Interviewer: A tryptophan stands out on a strand of our target, a DUF1508 domain-containing protein from Methylobacterium. How does the 93-residue minibinder meet it?

The target is: MSNRPFPSYWMYKDNKGEWRWTYHASNGLAISVSSEGYKRRSDCERSIEIMKGSHNSPTWMPSDLLHAA

The starting binder is: SNKELIKMFEELLVLTQKLLQPDSTIKDYMDVLDAMQDIIDYLEEKGIEKIREQLSDLFEALIRSSTKRAQYKTAKKIEKYVKKQIKELKKAS

Predicted structure:
């Protein structure tokens, strides 16, 4: 299917046959990727569900960067 | 025979060249990714591992492109690679 609305997650298999995802913003550019290849499709799908549920996750940073611009 | 694979690469070449145009769209980007995935799936089914791995690396670079510059640079690499593959496949058939 050549028309996929962004923003969205795209699942694919890497050159080792492991599952990965990329998240594209509405402008079609990638802004997030899976951290590793998953051997099982269901683990990759679960990682996407975790990201979808992350809207209340806090943002932490080292204290020396707290006021960086 | 290489006839089906050549046809798939020729289709990918046309789509890649559209993506390389200054007025290319998000649809042009998606069309290239879709065409690349189709070839990767075909190569996996046929057990043609070397080409599948090389194309998968280019696919990953394209789908992970975080800037328009990176997208363009990767599309240029894809164009070069696809032209080479078409030439090699026609010579071998």
């Amino acid at each position: 299917m050549s028309n996929r609305p962004f923003p969205s997650y795209w699942m694919y298999k890497d050159n080792k046959g492991e599952w990965r995802w990329t998240y594209h913003a509405s402008n079609g550019l990638a802004i997030s990727v899976s951290s590793e290849g998953y051997k099982r499709r269901s683990d990759c799908e679960r990682s996407i569900e975790i990201m979808k549920g992350s809207h209340n996750s806090p943002t932490w940073m080292p204290s020396d960067l707290l006021h960086a611009a | 025979s290489n006839k089906e694979l050549i046809k798939m690469f020729e289709e990918l070449l046309v789509l890649t060249q559209k993506l390389l145009q200054p007025d290319s769209t998000i649809k042009d980007y998606m069309d290239v990714l879709d065409a690349m995935q189709d070839i990767i799936d075909y190569l996996e089914e046929k057990g043609i591992e070397k080409i599948r791995e090389q194309l998968s690396d280019l696919f990953e670079a394209l789908i992970r492109s975080s800037t328009k510059r990176a997208q363009y640079k990767t599309a240029k690499k894809i164009e070069k690679y696809v032209k080479k593959q078409i030439k090699e496949l026609k010579k071998a058939s």

Designer: That is target W10, which lies against binder L33 on helix 2 and I63 on helix 3. Target F6, Y12 and H24 add more rings to the site. All structures and outcomes here are computed, and none is confirmed by experiment.

Interviewer: Starting from that binder, is Y29R with S65N an upgrade?

Designer: No, a large predicted downgrade. Binder Y29, on helix 2, rests against target F6 and H24 and hydrogen bonds to the histidine, while loop residue S65 pairs its backbone with that of target A30. The variant cannot be placed reliably. Losing the ring may matter, but either edit could be responsible.

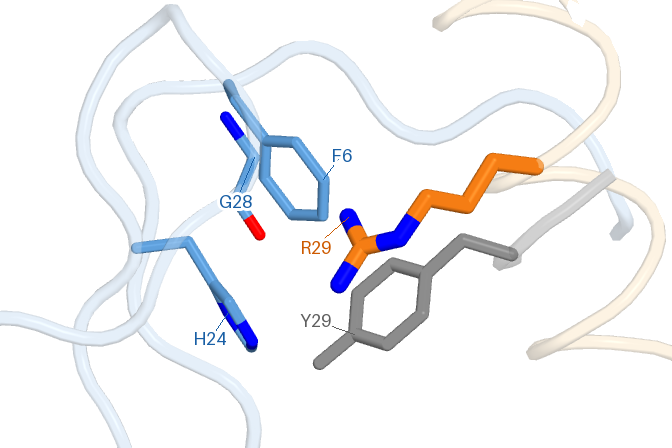
Y29R near target F6, H24 and G28, with the old side chain gray, the new one orange and target residues blue. In every panel, a dashed line is a polar contact in that particular model; the discussion ignores those that don't recur across predictions.

Interviewer: If we make T67S and K73N, do we lose predicted affinity?

Designer: No, we are predicted to gain it, and this becomes the current lead. Binder loop position 67 only grazes target L29 before and after, and position 73 on helix 4 has no lasting target contact either way. The contacts don't explain the gain.

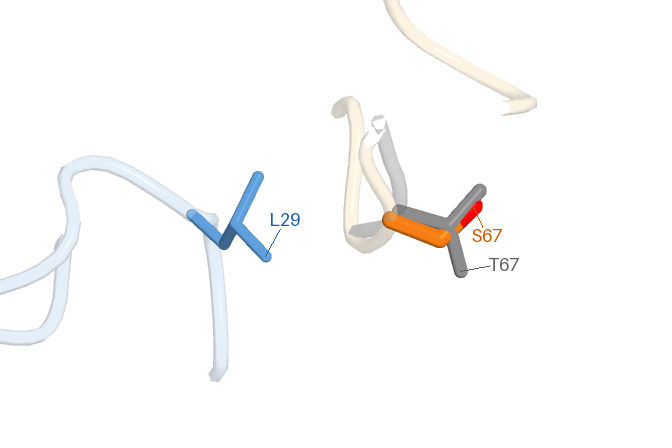
T67S beside target L29.

Interviewer: Could F59M with S65D weaken the modelled interaction?

Designer: Yes, it likely weakens it greatly. On helix 3, binder F59 lies against target Y12, a contact methionine gives up. Aspartate at 65 keeps the backbone bond but adds a charge. Binder Y29 also stops packing against target H24, while I63 and Q71 pick up target T22 and L29 respectively. I can't separate the two edits.

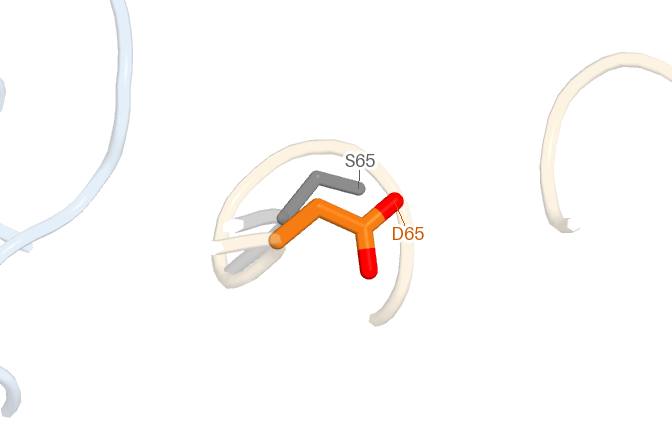
S65D, with no target residue near enough to draw.

Interviewer: Is D34Q with E53K an upgrade?

Designer: No, more of a sidegrade in the prediction, so neither is kept. Neutral glutamine at 34, on helix 2, loses the salt bridge to target R4 and just brushes target M1. Lysine at 53, on helix 3, turns a faint contact with target N15 into packing. The effects may cancel, or both may be small.

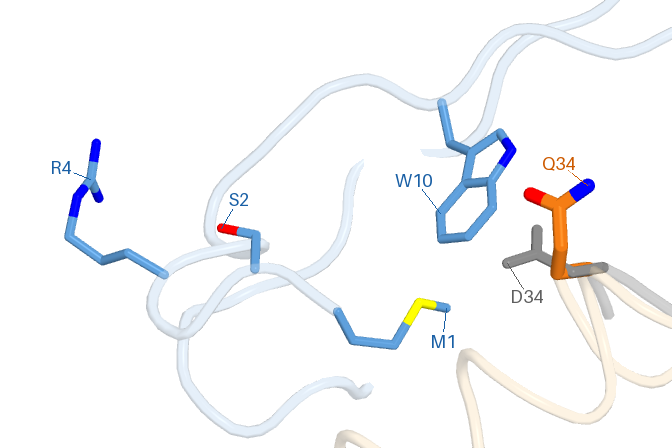
D34Q with target M1, S2, R4 and W10.

Interviewer: If we make I26V, S65T and I78V, does expected affinity drop?

Designer: No, it is expected to hold, and the current lead stays. On helix 2, the smaller valine at 26 keeps target F6 and adds target N27 and G28. Threonine at 65 preserves the backbone bond, and position 78 on helix 4 stays off the interface. Binder Y29 gains packing with target F6, and I63 with target H24, without a net benefit.

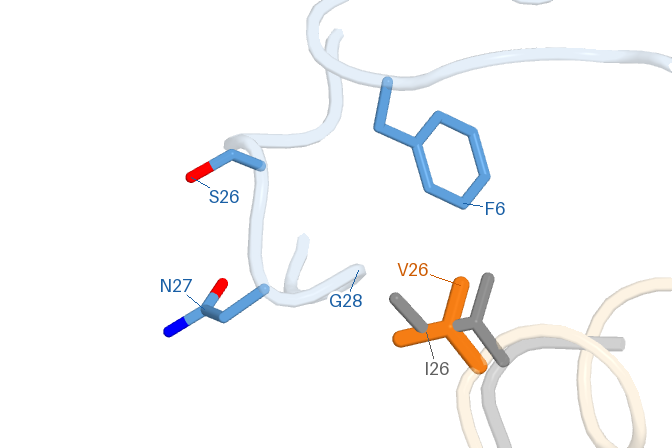
I26V among target F6, S26, N27 and G28.

Interviewer: Could Y42F, E60P, S65T and S67T weaken the predicted interaction?

Designer: Yes, probably severely, and no dependable placement emerges. Binder E60, on helix 3, leans on target Y12 and forms a salt bridge with target R20. Proline removes the charge and tends to disrupt helices, making it my main suspect. Binder position 42 has no regular target contact to lose, and S65T was tolerated in the previous step, though S67T undoes a retained edit.

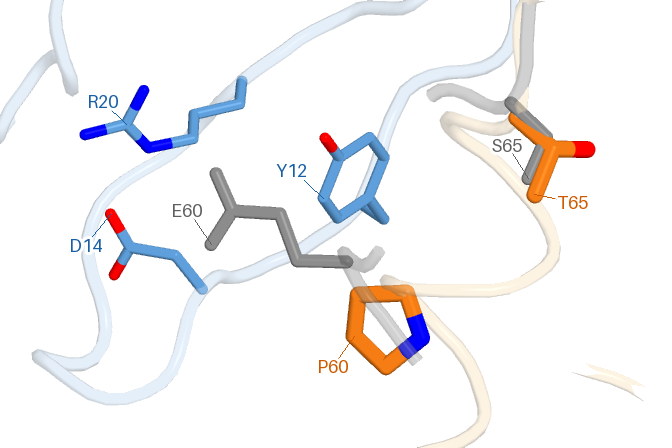
E60P and S65T, with target Y12, D14 and R20.

Interviewer: Is the combination of L33V, R52Y, S56T and F59W an upgrade?

Designer: No, a steep computed downgrade. Valine at 33 still meets target W10, threonine at 56 still meets target N15, and tryptophan at 59 reaches target W10 as well as Y12. But tyrosine at 52, on helix 3, loses arginine's hydrogen bond to the target N15 backbone, and binder Y29 loses its packing with target H24. Those losses may outweigh the larger ring's reach.

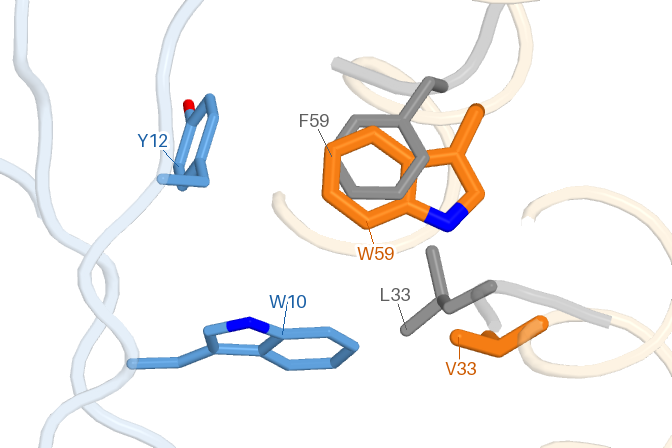
F59W and L33V beside target W10 and Y12.

Interviewer: With Y29E, L33N, I63F and S66R, do we lose modelled affinity?

Designer: Yes, predicted affinity falls sharply, leaving the binder's position uncertain. In the current lead, Y29 meets target H24, L33 meets target W10, and I63 spans target W10 and Y12. Loop residue S66 only skims target L29 and A30. Putting small polar groups against the rings while enlarging position 63 plausibly spoils the hydrophobic fit.

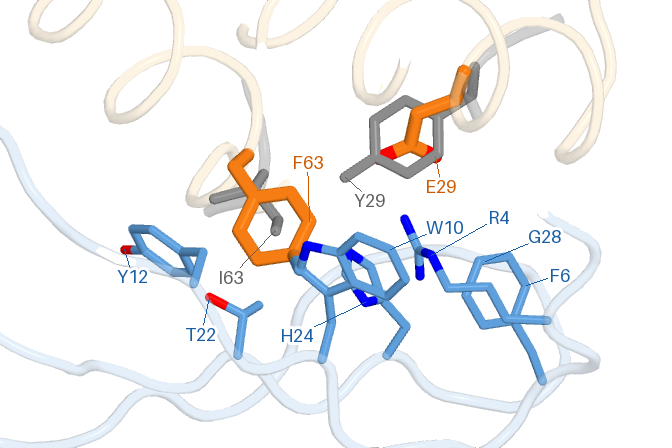
I63F and Y29E, with target F6, W10, Y12 and H24.

Interviewer: Could D31T, E53R and I63R weaken the computed interaction?

Designer: Yes, it is expected to be far weaker, with no trustworthy arrangement of the pair. Binder D31, on helix 2, and E53 have only glancing contacts, with target S2 and N15 respectively. I therefore suspect I63R, which puts a long, charged side chain where isoleucine nestles against target W10 and Y12.

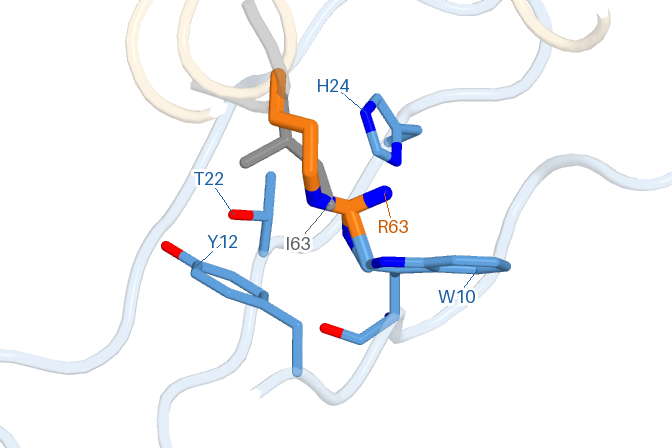
I63R among target W10, Y12, T22 and H24.

Interviewer: Is D57G with F59L an upgrade?

Designer: No, a major downgrade is predicted, and the binder finds no convincing seat. Binder D57 hydrogen bonds to target N15, and F59 presses against target Y12. Glycine removes the bonding side chain and may loosen helix 3, while leucine replaces a flat ring with a branched shape. Either could contribute.

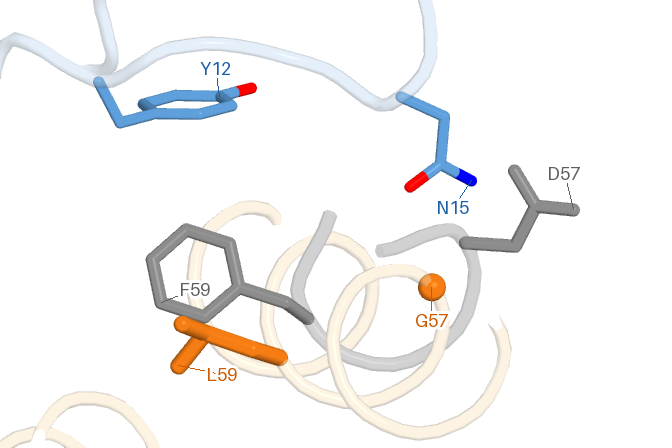
D57G and F59L near target Y12 and N15.

Interviewer: If we make L33Y and Q37I, do we give up predicted affinity?

Designer: Yes, computed affinity falls a long way, and the new contacts can't be read with confidence. On helix 2, binder L33 sits against target W10, while Q37 hardly reaches target Y12. Tyrosine may be too bulky beside the tryptophan, although this step doesn't isolate it.

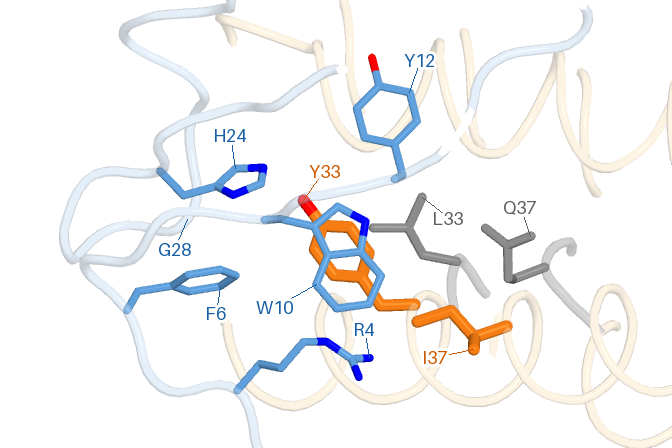
L33Y and Q37I, with target F6, W10, Y12 and H24.

Interviewer: Could E60R, I63L and S66E weaken the modelled interaction?

Designer: Yes, they likely weaken it a great deal, and no reliable complex appears. E60R turns the salt bridge partner of target R20 into a like charge. I63L shifts the branching against target W10 and Y12, and S66E adds charge at a light contact with target L29 and A30. Repulsion and altered fit are both plausible.

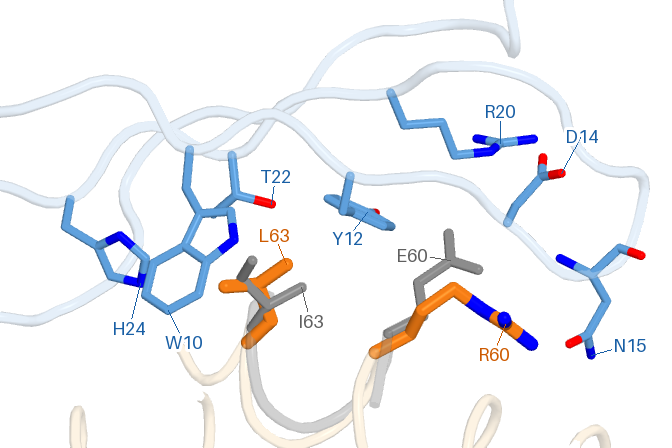
I63L and E60R, with target W10, Y12, R20 and H24.

Interviewer: Is the set I26V, D31N and F59N an upgrade?

Designer: Yes, a predicted upgrade, and all three enter the current lead. Valine at 26 adds target N27 to its contact with target F6, and position 31 still grazes target S2. Asparagine at 59 loses the packing with target Y12, so that binder ring is dispensable here. Meanwhile binder Y29 gains target F6, and I63 gains target T22. The binder may sit better overall, but no single edit earns the credit.

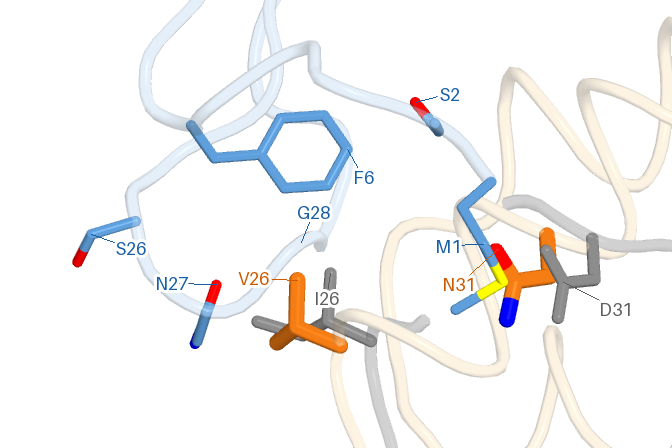
I26V and D31N near target S2, F6 and N27.

Interviewer: If we make R52P, S56T, I63L and K68R, do we lose expected affinity?

Designer: Yes, predicted affinity falls. Proline at 52 loses the bond to the target N15 backbone, and leucine at 63 keeps target W10 and Y12 but lets go of T22. Threonine at 56 adds target D14, arginine at 68 on helix 4 only brushes target N27 and L29, and binder Q71 gains a bond to the target G28 backbone. These additions apparently don't compensate.

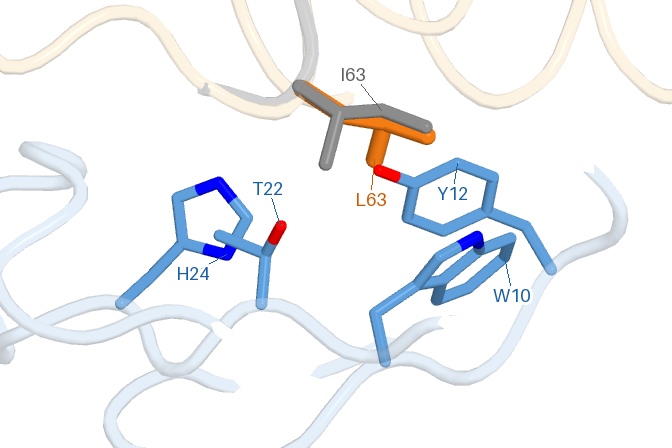
I63L among target W10, Y12, T22 and H24.

Interviewer: Could K27L, D57S, R64Q and Q71N weaken the predicted interaction?

Designer: Yes, it should be much weaker. Serine at 57 loses aspartate's hydrogen bond and packing with target N15, perhaps because it is too short. Glutamine at 64, on helix 3, keeps target V33 and removes a positive charge near target R20, which might have seemed helpful. Binder positions 27 and 71 make only faint contacts before and after. D57S is the likeliest cause, though unproven.

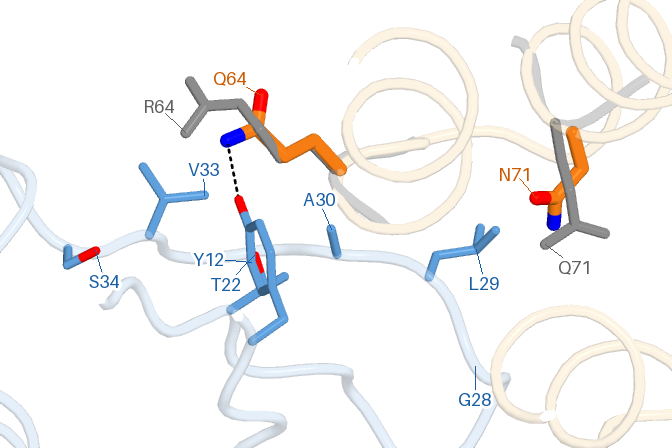
R64Q and Q71N, with target G28, L29 and V33.

Interviewer: Is combining M30A, E53I, N59F and E60D an upgrade?

Designer: Yes, a computed upgrade, and it becomes the current lead. Alanine at 30, on helix 2, keeps target F6 and trades target S2 for W10, perhaps letting the helix settle closer. Phenylalanine at 59 regains target Y12. The shorter aspartate at 60 keeps its packing and hydrogen bond with that tyrosine but loses the salt bridge to target R20. Position 53 still just skims target N15. Binder N31 also gains a bond to the target S2 backbone, and I63 packs against target H24. The credit belongs to the set.

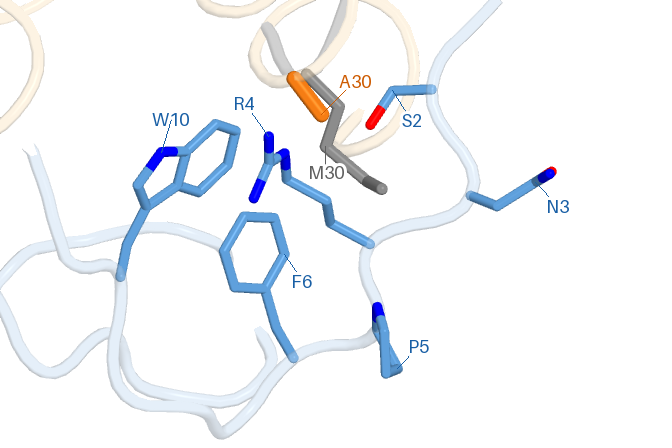
M30A with target S2, F6 and W10.

Interviewer: If we make L15V, Y29F and I63F, does modelled affinity suffer?

Designer: Yes, it is predicted to fall heavily. Position 15, on helix 1, stays clear of the target. Phenylalanine at 29 keeps its packing and adds target G28, but lacks the hydroxyl that bonds to target H24. Phenylalanine at 63 retains its contacts and adds target T22. The missing bond or crowding by the larger ring could outweigh that extra contact.

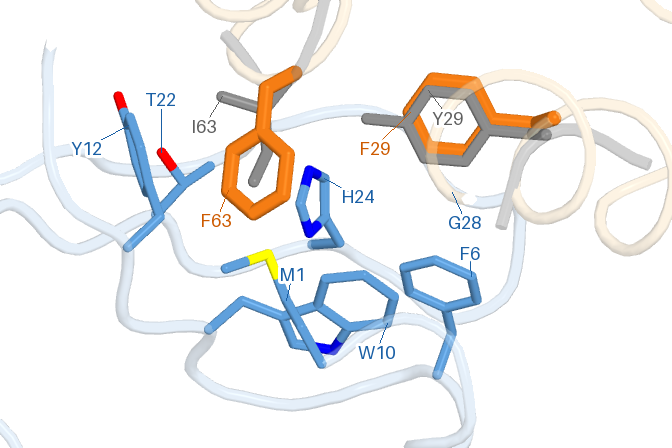
I63F and Y29F among target F6, W10, Y12, T22 and H24.

Interviewer: Could Y29F, F59W, D60E and R64F weaken the computed interaction?

Designer: Yes, they likely weaken it drastically, leaving no credible placement. Y29F again removes the hydroxyl that bonds to target H24. Positions 59 and 64 put bulky rings where the binder meets target Y12 and V33. Glutamate at 60 served in earlier leads, so I suspect the other edits more.

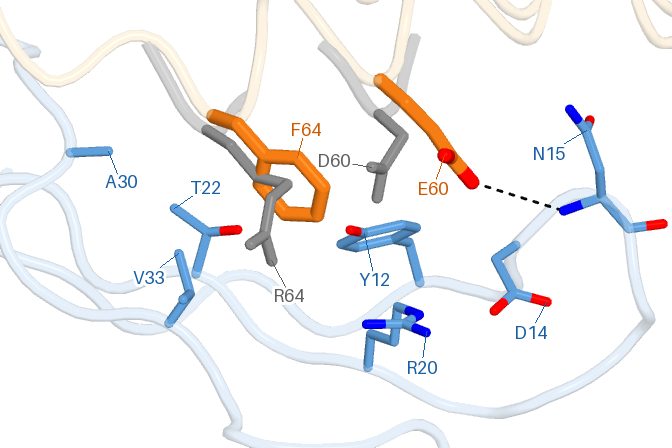
R64F and D60E, with target Y12, R20 and V33.

Interviewer: Which design comes out best overall?

Designer: The one from step sixteen, predicted to be far better than the start, with a confidently modelled interface. It carries I26V, M30A, D31N, E53I, E60D, T67S and K73N, with position 59 back at phenylalanine.

Its sequence is: SNKELIKMFEELLVLTQKLLQPDSTVKDYANVLDAMQDIIDYLEEKGIEKIRIQLSDLFDALIRSSSKRAQYNTAKKIEKYVKKQIKELKKAS

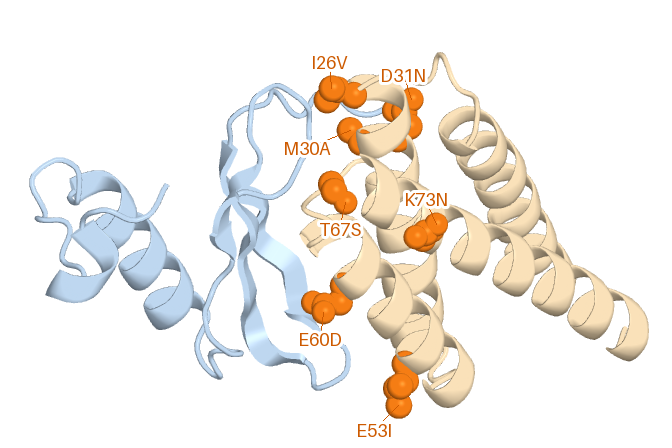
The whole final complex, with the target pale blue, the binder pale orange and side chains that differ from the start as orange spheres.

Interviewer: So what does this target want from a binder?

Designer: Since the edits come in groups, each preference is an inference. The predictions favor compact hydrophobic side chains against the target's rings: binder V26 and A30 at target F6, binder L33 at target W10, and binder I63 across target W10, Y12 and H24. They favor tyrosine at 29, which both packs and hydrogen bonds to target H24. Phenylalanine at 59 suits target Y12, although one improved design does without it.

Around that core, they favor binder R52 and D57 bonding to target N15, an acidic residue at 60 beside target Y12, and a backbone bond from binder 65 to target A30. The salt bridges to target R4 and R20 each look negotiable. They disfavor combinations that put bulk or charge at binder 33 or 63, remove the hydroxyl at 29, or bring proline or glycine into the contact face of helix 3.